# Nanobody swaps against adenylosuccinate synthetase

The target is adenylosuccinate synthetase from Limosilactobacillus.

Target sequence: GHEYCTFTGRPRRVGWFDTVAMRHARRVSGLSVLSLNLLDVLTGLKTVKLCKAYKLDGKVIDYYPASLKELDRCEPVYEEMPGWDEDITGVKKFEDLPVNAQNYLKRVSELSETPLATVSVGADRIQTIIVKDPWEL

Starting nanobody, numbered sequentially along the chain: EVQLVESGGGLVQPGGSLRLSCAASGYTISDSVLGWYRQAPGKGREFVAAINRTGRTYYADSVKGRFTISRDNSKNTVYLQMNSLRAEDTAVYYCAALTDSDDGGDYWGQGTQVTVSS

This is the structural model for those sequences.
């Protein structure tokens, strides 16, 4: 599986998590589970975002374009969700995360069509939540 | 108009140091997550460092202990202090900001070249 930062999905295209790129990666590389890094980077933002689709030449598309020229013309279509202010760096279990953080993670997994296996909540490698039943989110 | 402008790149010998600056205009950086990314020739853009709204810092494993990200909200500027530079650090370095504004999700600078060569 690929590790993805909540700060950025693909640095070249968007700064927010890009579920269009994730669905594409799942199809072409056989990605089975998602490891999401740096969730606590987002603490304190009023809203958190994810890219759910692209807009190409005025048309909303949900697939990753085959050509680099088309991709360069794409604009992200964001979904906005409420953020959280709570310090999450000490959280050990998914259910102990703020509700808004739980909802964000569920939506990222849902739109990526990929179960969420781990979530990094701090700068230290040990600050990682292991999701016990990724398919039950 | 939001602009992020990087400066401080250049040519340096292995083991040397550089300090990159990223000055923001048209936006107040205290409301955003700030980061540095880099792109070497023929490679994708990779994460280097980030600083969130509460001042917590994050680093890629390859730069931990050598690079330090910081911000000065009064100067609307984010910095990357790069010490003990290695040839593999050669890249274009980009400053980036994530905001919670309705109009946009992210902003990027034009990049500054860092070359580590003897």
């Amino acid at each position: 599986g690929h590790e993805y930062c909540t700060f950025t999905g693909r640095p070249r295209r968007v700064g927010w998590f890009d579920t269009v790129a994730m669905r594409h990666a799942r199809r072409v590389s056989g990605l089975s589970v998602l490891s999401l890094n740096l969730l606590d980077v987002l603490t304190g933002l009023k809203t958190v975002k994810l890219c759910k689709a692209y807009k190409l030449d005025g048309k909303v598309i949900d697939y990753y374009p085959a050509s680099l020229k088309e991709l360069d013309r794409c604009e992200p279509v964001y979904e906005e969700m409420p953020g959280w202010d709570e310090d999450i760096t000490g959280v050990k279990k998914f259910e102990d995360l703020p509700v808004n953080a739980q909802n964000y993670l569920k939506r990222v997994s849902e739109l990526s069509e990929t179960p969420l296996a781990t979530v990094s909540v701090g700068a230290d490698r040990i600050q990682t939540i292991i999701v016990k039943d990724p398919w039950e989110l | 108009e939001v602009q992020l402008v990087e400066s401080g790149g250049g040519l340096v010998q292995p083991g040397g140091s550089l300090r990159l600056s990223c000055a923001a205009s048209g936006y107040t950086i205290s409301d955003s997550v700030l980061g540095w990314y880099r792109q070497a020739p023929g490679k994708g853009r990779e994460f280097v460092a980030a600083i969130n709204r509460t001042g917590r810092t994050y680093y890629a494993d390859s730069v931990k202990g050598r690079f330090t990200i910081s911000r000065d909200n009064s100067k609307n500027t984010v910095y990357l202090q790069m010490n003990s530079l290695r040839a593999e650090d050669t890249a274009v370095y980009y400053c980036a900001a994530l905001t919670d504004s309705d109009d946009g999700g992210d902003y990027w600078g034009q990049g500054t070249q860092v070359t580590v060569s003897s």

All structures and binding outcomes here are predictions from modeled complexes, not measurements.

## Step 1

Should swapping R56→E, L98→M and G105→N weaken binding relative to the template (the best binder so far, here the starting nanobody)?

Prediction: Yes, greatly. In the template, R56 forms a salt bridge with target D40, L98 packs against target F7, G15 and W16, and the G105 backbone hydrogen-bonds to W16. The variant has no reliable pose. Glutamate may repel D40, but no swap is tested alone.

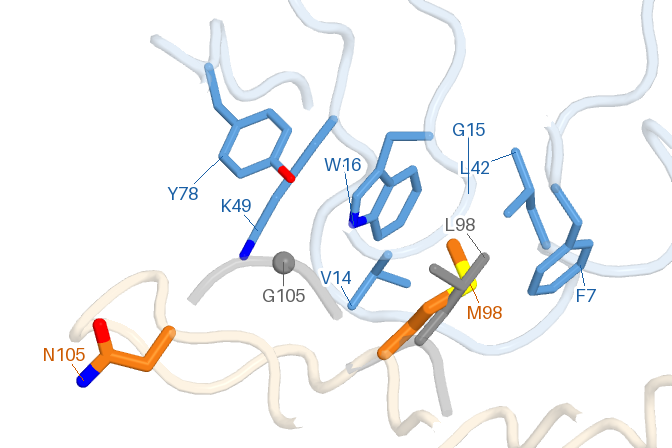
L98→M and G105→N near target F7, G15 and W16, with old side chains gray, new ones orange and target residues blue. Throughout, dashed lines are the polar contacts of just the one model drawn; the description keeps to bonds found in a majority of the models.

## Step 2

Is the Y58→A variant a tighter or a looser binder than the template?

Prediction: Much looser. Y58, in CDR2, lies against target L38, D40, V41 and A123 and hydrogen-bonds to D40. Alanine has neither ring nor hydroxyl, and the pose becomes uncertain, suggesting that this tyrosine anchors the binder.

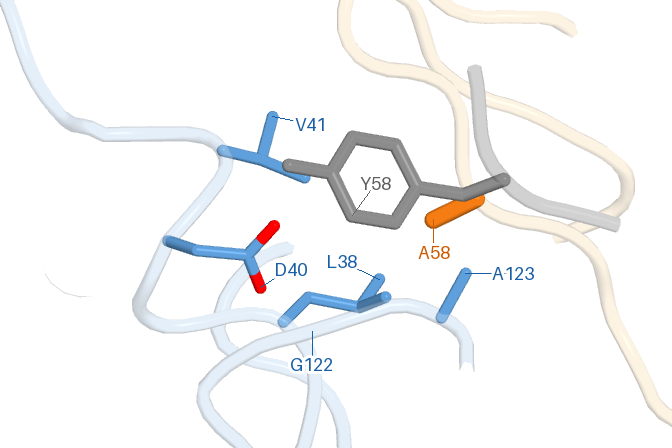
Y58→A near target L38, D40, V41 and A123.

## Step 3

Would V33→I with R56→S make the binder better?

Prediction: Probably not; it looks worse. In CDR1, isoleucine keeps valine's contacts with target F7 and V41 and adds L42 and L45. Serine, however, gives up arginine's salt bridge to target D40 and its packing on T89. That loss plausibly outweighs the extra packing.

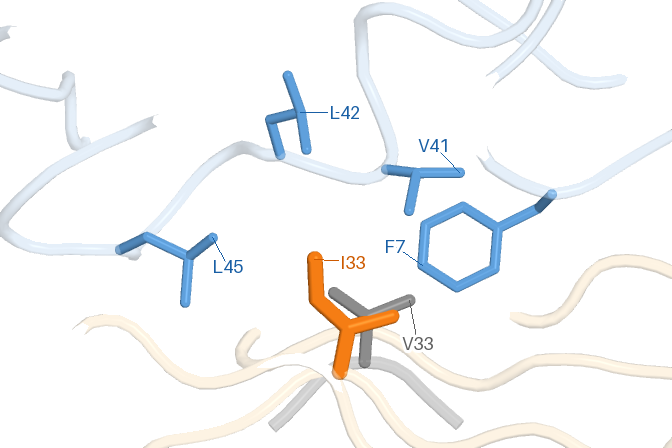
V33→I near target F7, V41, L42 and L45.

## Step 4

True or false: N52→I with L98→M would cost the binder some of its binding.

Prediction: True, a great deal. N52, in CDR2, touches target V41 and hydrogen-bonds to the D40 backbone, which an isoleucine side chain cannot do. Methionine may also fit target W16 differently from leucine. With no dependable pose, either swap could be responsible.

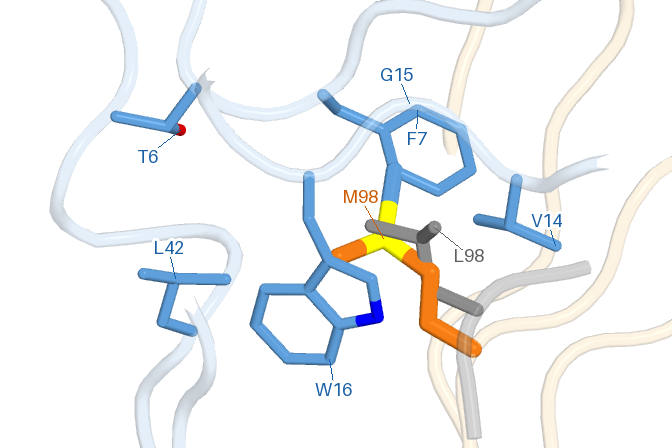
L98→M near target F7, G15 and W16.

## Step 5

Should the R53→A variant bind worse than the template?

Prediction: No, it should bind better, and it becomes the template. R53, in CDR2, hydrogen-bonds to the target's G44 backbone and packs on G44 and L45. Alanine keeps only the G44 packing. Binder T54 gains contact with target T43, while binder Y37 leaves target T8. A small side chain may let the loop settle closer.

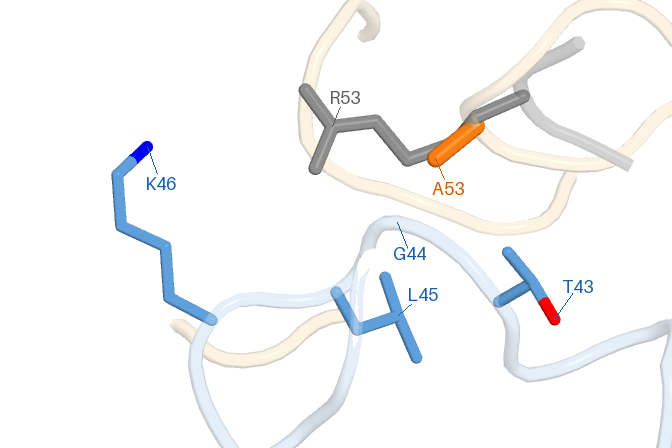
R53→A near target T43, G44 and L45.

## Step 6

Do V33→I and L34→G together give a tighter or a looser binder?

Prediction: Tighter, and both carry forward. Isoleucine meets the same target residues as valine now does (F7, V41 and L45), and position 34 only grazes F7 either way. Binder N52 gains a hydrogen bond to the target's V41 backbone, binder G104 gains one to target W16, and binder A96 joins target F7 as Y37 leaves it. The binder may be seated better, though neither swap can take sole credit.

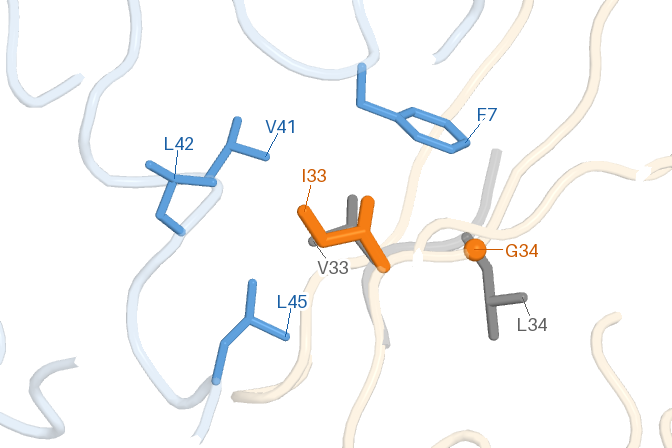
V33→I and L34→G near target F7, V41 and L45.

## Step 7

Would L98→D improve the binder?

Prediction: Probably not; it looks far worse. Leucine, in CDR3, covers target F7, G15 and W16. Aspartate hydrogen-bonds to W16 and forms a salt bridge with target K49, but leaves F7 and G15. Binder Y37, F47 and A50 also lose target F7. The new polar bonds apparently cannot repay putting a charge on this hydrophobic patch.

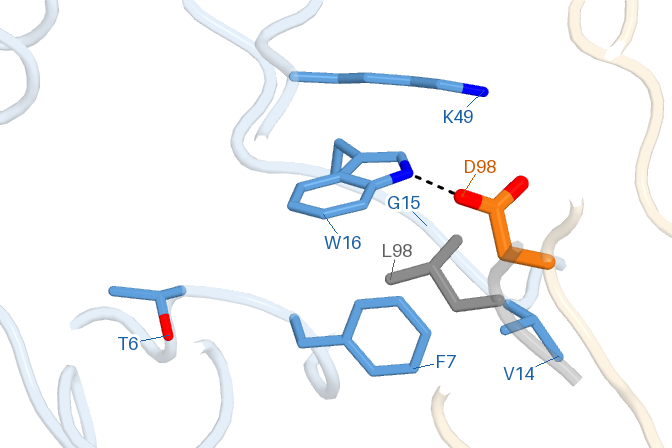
L98→D near target F7, W16 and K49.

## Step 8

True or false: A50→F, N52→V and R56→H would reduce binding.

Prediction: True, sharply. In the template, A50 sits against target F7, N52 hydrogen-bonds to the target backbone at D40 and V41, and R56 now pairs with target D87. No trustworthy pose emerges for the variant. Crowding by phenylalanine, lost hydrogen bonds and a lost positive charge are all possible causes.

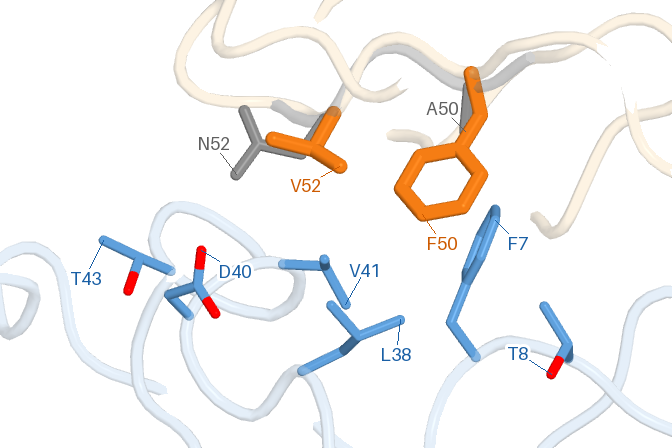
A50→F and N52→V near target F7, D40 and V41.

## Step 9

Should L98→V, D103→W and G104→D leave the binder worse than the template?

Prediction: Yes, worse. The shorter valine keeps target F7 and W16 but misses G15. Position 103, formerly just brushing target Y78, gains a backbone hydrogen bond to target K49. Aspartate at 104 loses glycine's backbone bonds to target W16 and Y78 and approaches the like-charged target E75. Reduced packing and repulsion may both contribute.

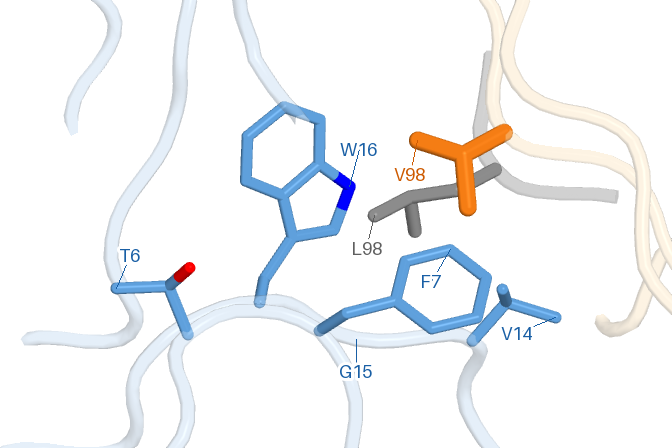
L98→V near target F7, G15 and W16.

## Step 10

Is the variant with G35→D, D100→Y and G104→E tighter or looser?

Prediction: Looser. Tyrosine packs on target T47, which aspartate only skims. But position 35 loses its faint contact with target F7, and E104 lacks glycine's backbone bonds to target W16 and Y78. Binder I33, Y37 and F47 lose target F7 too, so the new charge at 35 may disturb that hydrophobic contact.

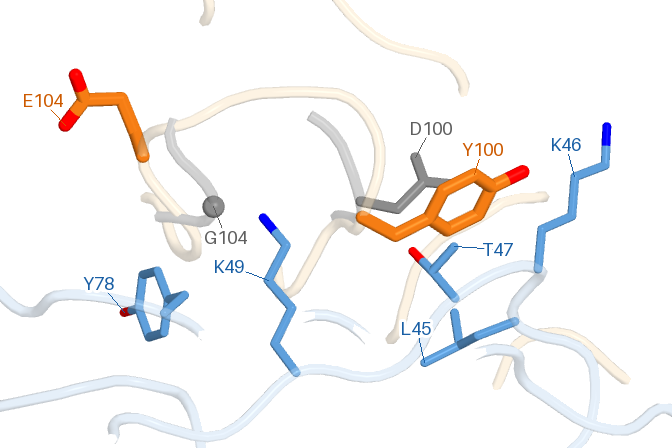
D100→Y and G104→E near target T47, K49 and Y78.

## Step 11

Would I33→V, G104→S and D106→G make the binder better?

Prediction: Probably not; it looks worse. Valine retains isoleucine's partners, target F7, V41 and L45. Serine trades glycine's bonds to target W16 and Y78 for one to K49. Glycine at 106 still hydrogen-bonds to the target's V14 backbone but loses aspartate's packing on V14 and G15. These mixed changes point to no single cause.

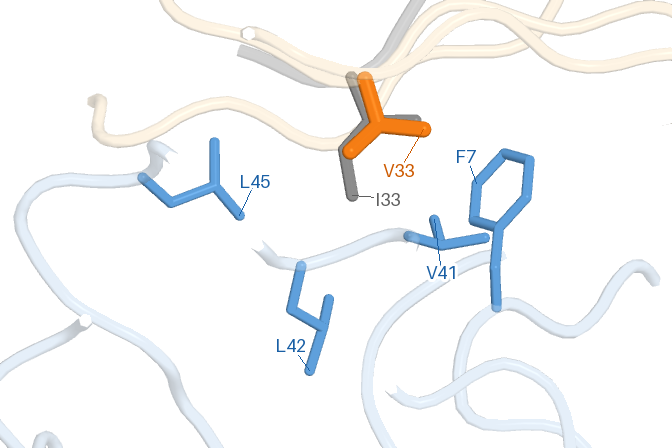
I33→V near target F7, V41 and L45.

## Step 12

True or false: R56→S, L98→F and T99→N would cost some binding.

Prediction: True. Serine loses the salt bridge to target D87. Phenylalanine keeps leucine's partners, target F7, G15 and W16, although binder F47, A50 and A96 part from F7. Position 99 goes from a glancing touch to a backbone bond with target K49. As in step 3, losing R56 is a likely contributor.

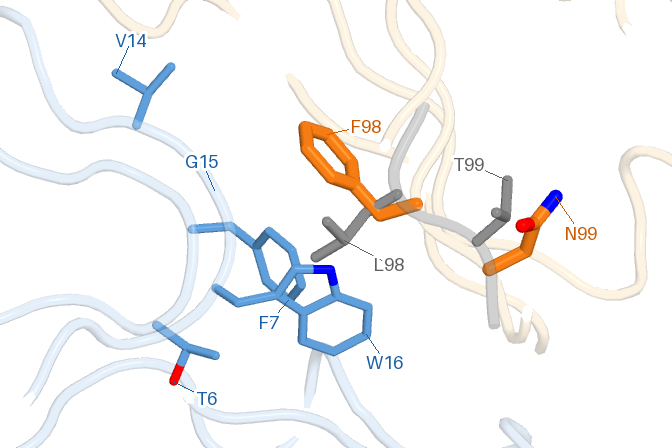
L98→F and T99→N near target F7, G15 and W16.

## Step 13

Should the variant with T54→I, D103→P and D106→Q bind worse than the template?

Prediction: No, it should bind better, and it becomes the template. Isoleucine packs on target T43, as threonine does. Proline, like aspartate, stays at the fringe near target Y78. Glutamine keeps target G15 but lets go of V14. Binder R45, R56 and D100 gain contacts with target P11, T89 and T47 respectively, while some others lapse. Stiffening CDR3 or removing negative charge may help, but the contacts cannot settle this.

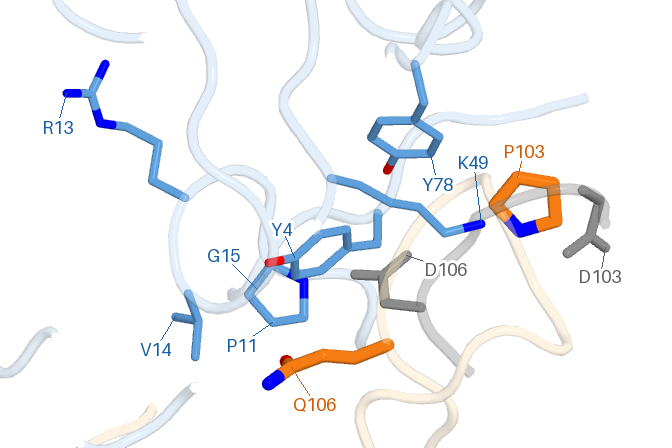
D106→Q and D103→P near target V14, G15, K49 and Y78.

## Step 14

Does I33→F give a tighter or a looser binder?

Prediction: Much looser. Isoleucine now rests on target V41 and L45. Phenylalanine keeps V41 but exchanges L45 for F7, and the binder's framework residues R45 and W108 lose target P11. The ring is probably too bulky here and nudges the binder out of place.

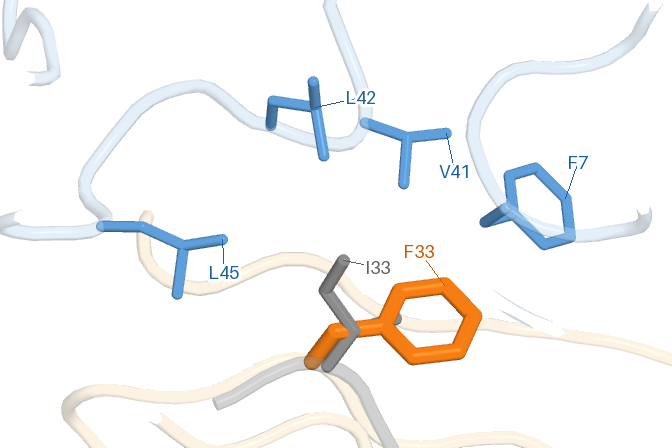
I33→F near target F7, V41 and L45.

## Step 15

Would G104→R improve the binder?

Prediction: Probably not; it looks about the same, so glycine stays. In this template, G104 only brushes target Y78. Arginine adds a salt bridge to target E75 and hydrogen bonds to the C74 and G15 backbones, but nears the positive target R13. Repulsion and the cost of ordering a long side chain may cancel the gains.

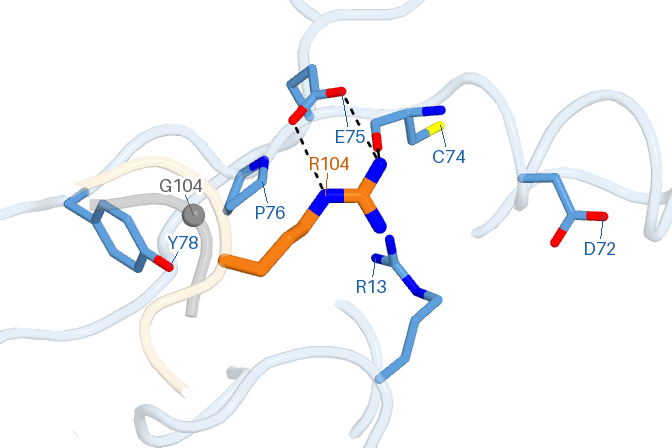
G104→R near target R13, C74 and E75.

## Step 16

True or false: S32→Q, D100→S and P103→L would weaken binding.

Prediction: True, severely. Position 32 skims target L45 either way. Serine replaces D100's hydrogen bond to target T47 with a backbone bond to K49, and leucine loses proline's light touch on target K49 and Y78. The pose shifts, and binder W108 leaves target P11. A reshaped CDR3 is a plausible cause.

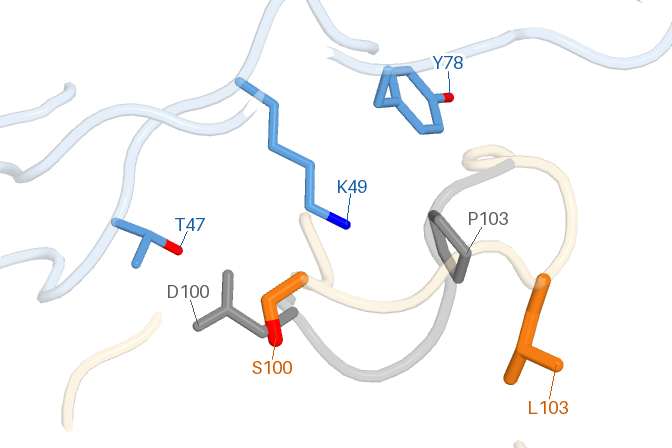
D100→S and P103→L near target T47, K49 and Y78.

## Step 17

Should Y58→F, L98→I and G104→D make binding worse?

Prediction: Yes, far worse. Without tyrosine's hydroxyl, position 58 loses its hydrogen bond to target D40, as well as its contact with L38. Isoleucine keeps leucine's contacts with target G15 and W16 and adds F7, while D104 gains a backbone bond to target Y78. Those gains make the missing hydroxyl the leading suspect.

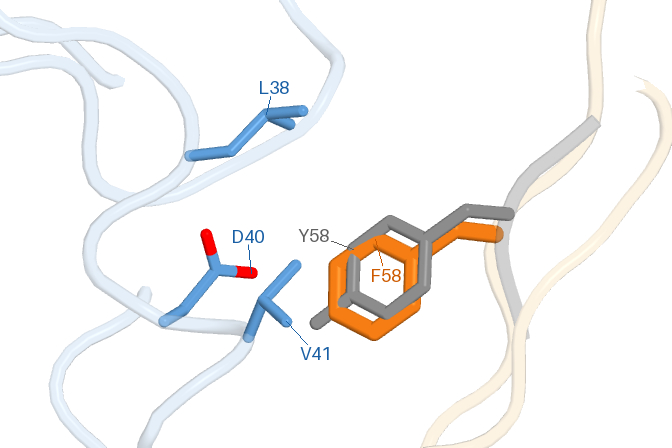
Y58→F near target L38, D40 and V41.

## Step 18

Is the variant with Y58→F and G104→F tighter or looser?

Prediction: Much looser. Position 58 again loses target L38 and the hydrogen bond to D40. Position 104 moves from grazing target Y78 to grazing R13, V14 and G15, and binder R45 loses target P11. Since 104 tolerates a large arginine, Y58→F is the likelier cause, though it is never tested alone.

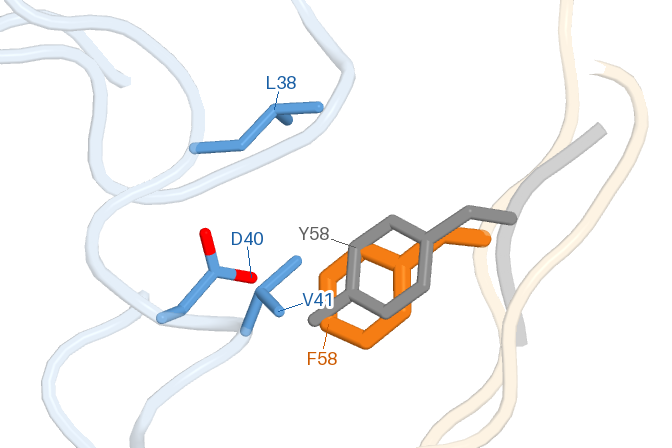
Y58→F beside target L38, D40 and V41.

## The best design

The template from step 13 is the best overall and is predicted to bind far better than the starting nanobody, with a confidently modeled interface. It carries V33→I, L34→G, R53→A, T54→I, D103→P and D106→Q.

Final sequence: EVQLVESGGGLVQPGGSLRLSCAASGYTISDSIGGWYRQAPGKGREFVAAINAIGRTYYADSVKGRFTISRDNSKNTVYLQMNSLRAEDTAVYYCAALTDSDPGGQYWGQGTQVTVSS

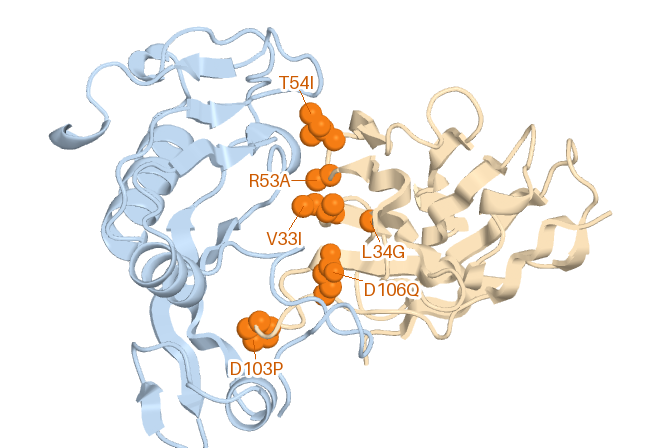
The whole final complex, with the target pale blue, the binder pale orange and side chains that differ from the start as orange spheres.

## What this target wants

The predictions favor a CDR2 built around target D40 and V41. Binder Y58 supplies a ring for packing and a hydroxyl for D40, and N52 supplies an amide for the target backbone. R56 offers positive charge to target D87 or, in early models, D40. Every variant altering one of these fares worse, although only Y58 is changed alone. Nearby, a small A53 suits target G44, and I54 rests on target T43.

They also favor medium-sized aliphatic side chains on the hydrophobic patches: binder I33 against target V41 and L45, and binder L98 against target G15 and W16. Binder D100 on target T47, Q106 on G15, and R45 and W108 on P11 complete the modeled interface.

The models argue against an aromatic ring at binder position 33, a negative charge at 98 and the loss of tyrosine at 58. Added polar contacts are not enough by themselves, as the new salt bridges from positions 98 and 104 bring no predicted gain.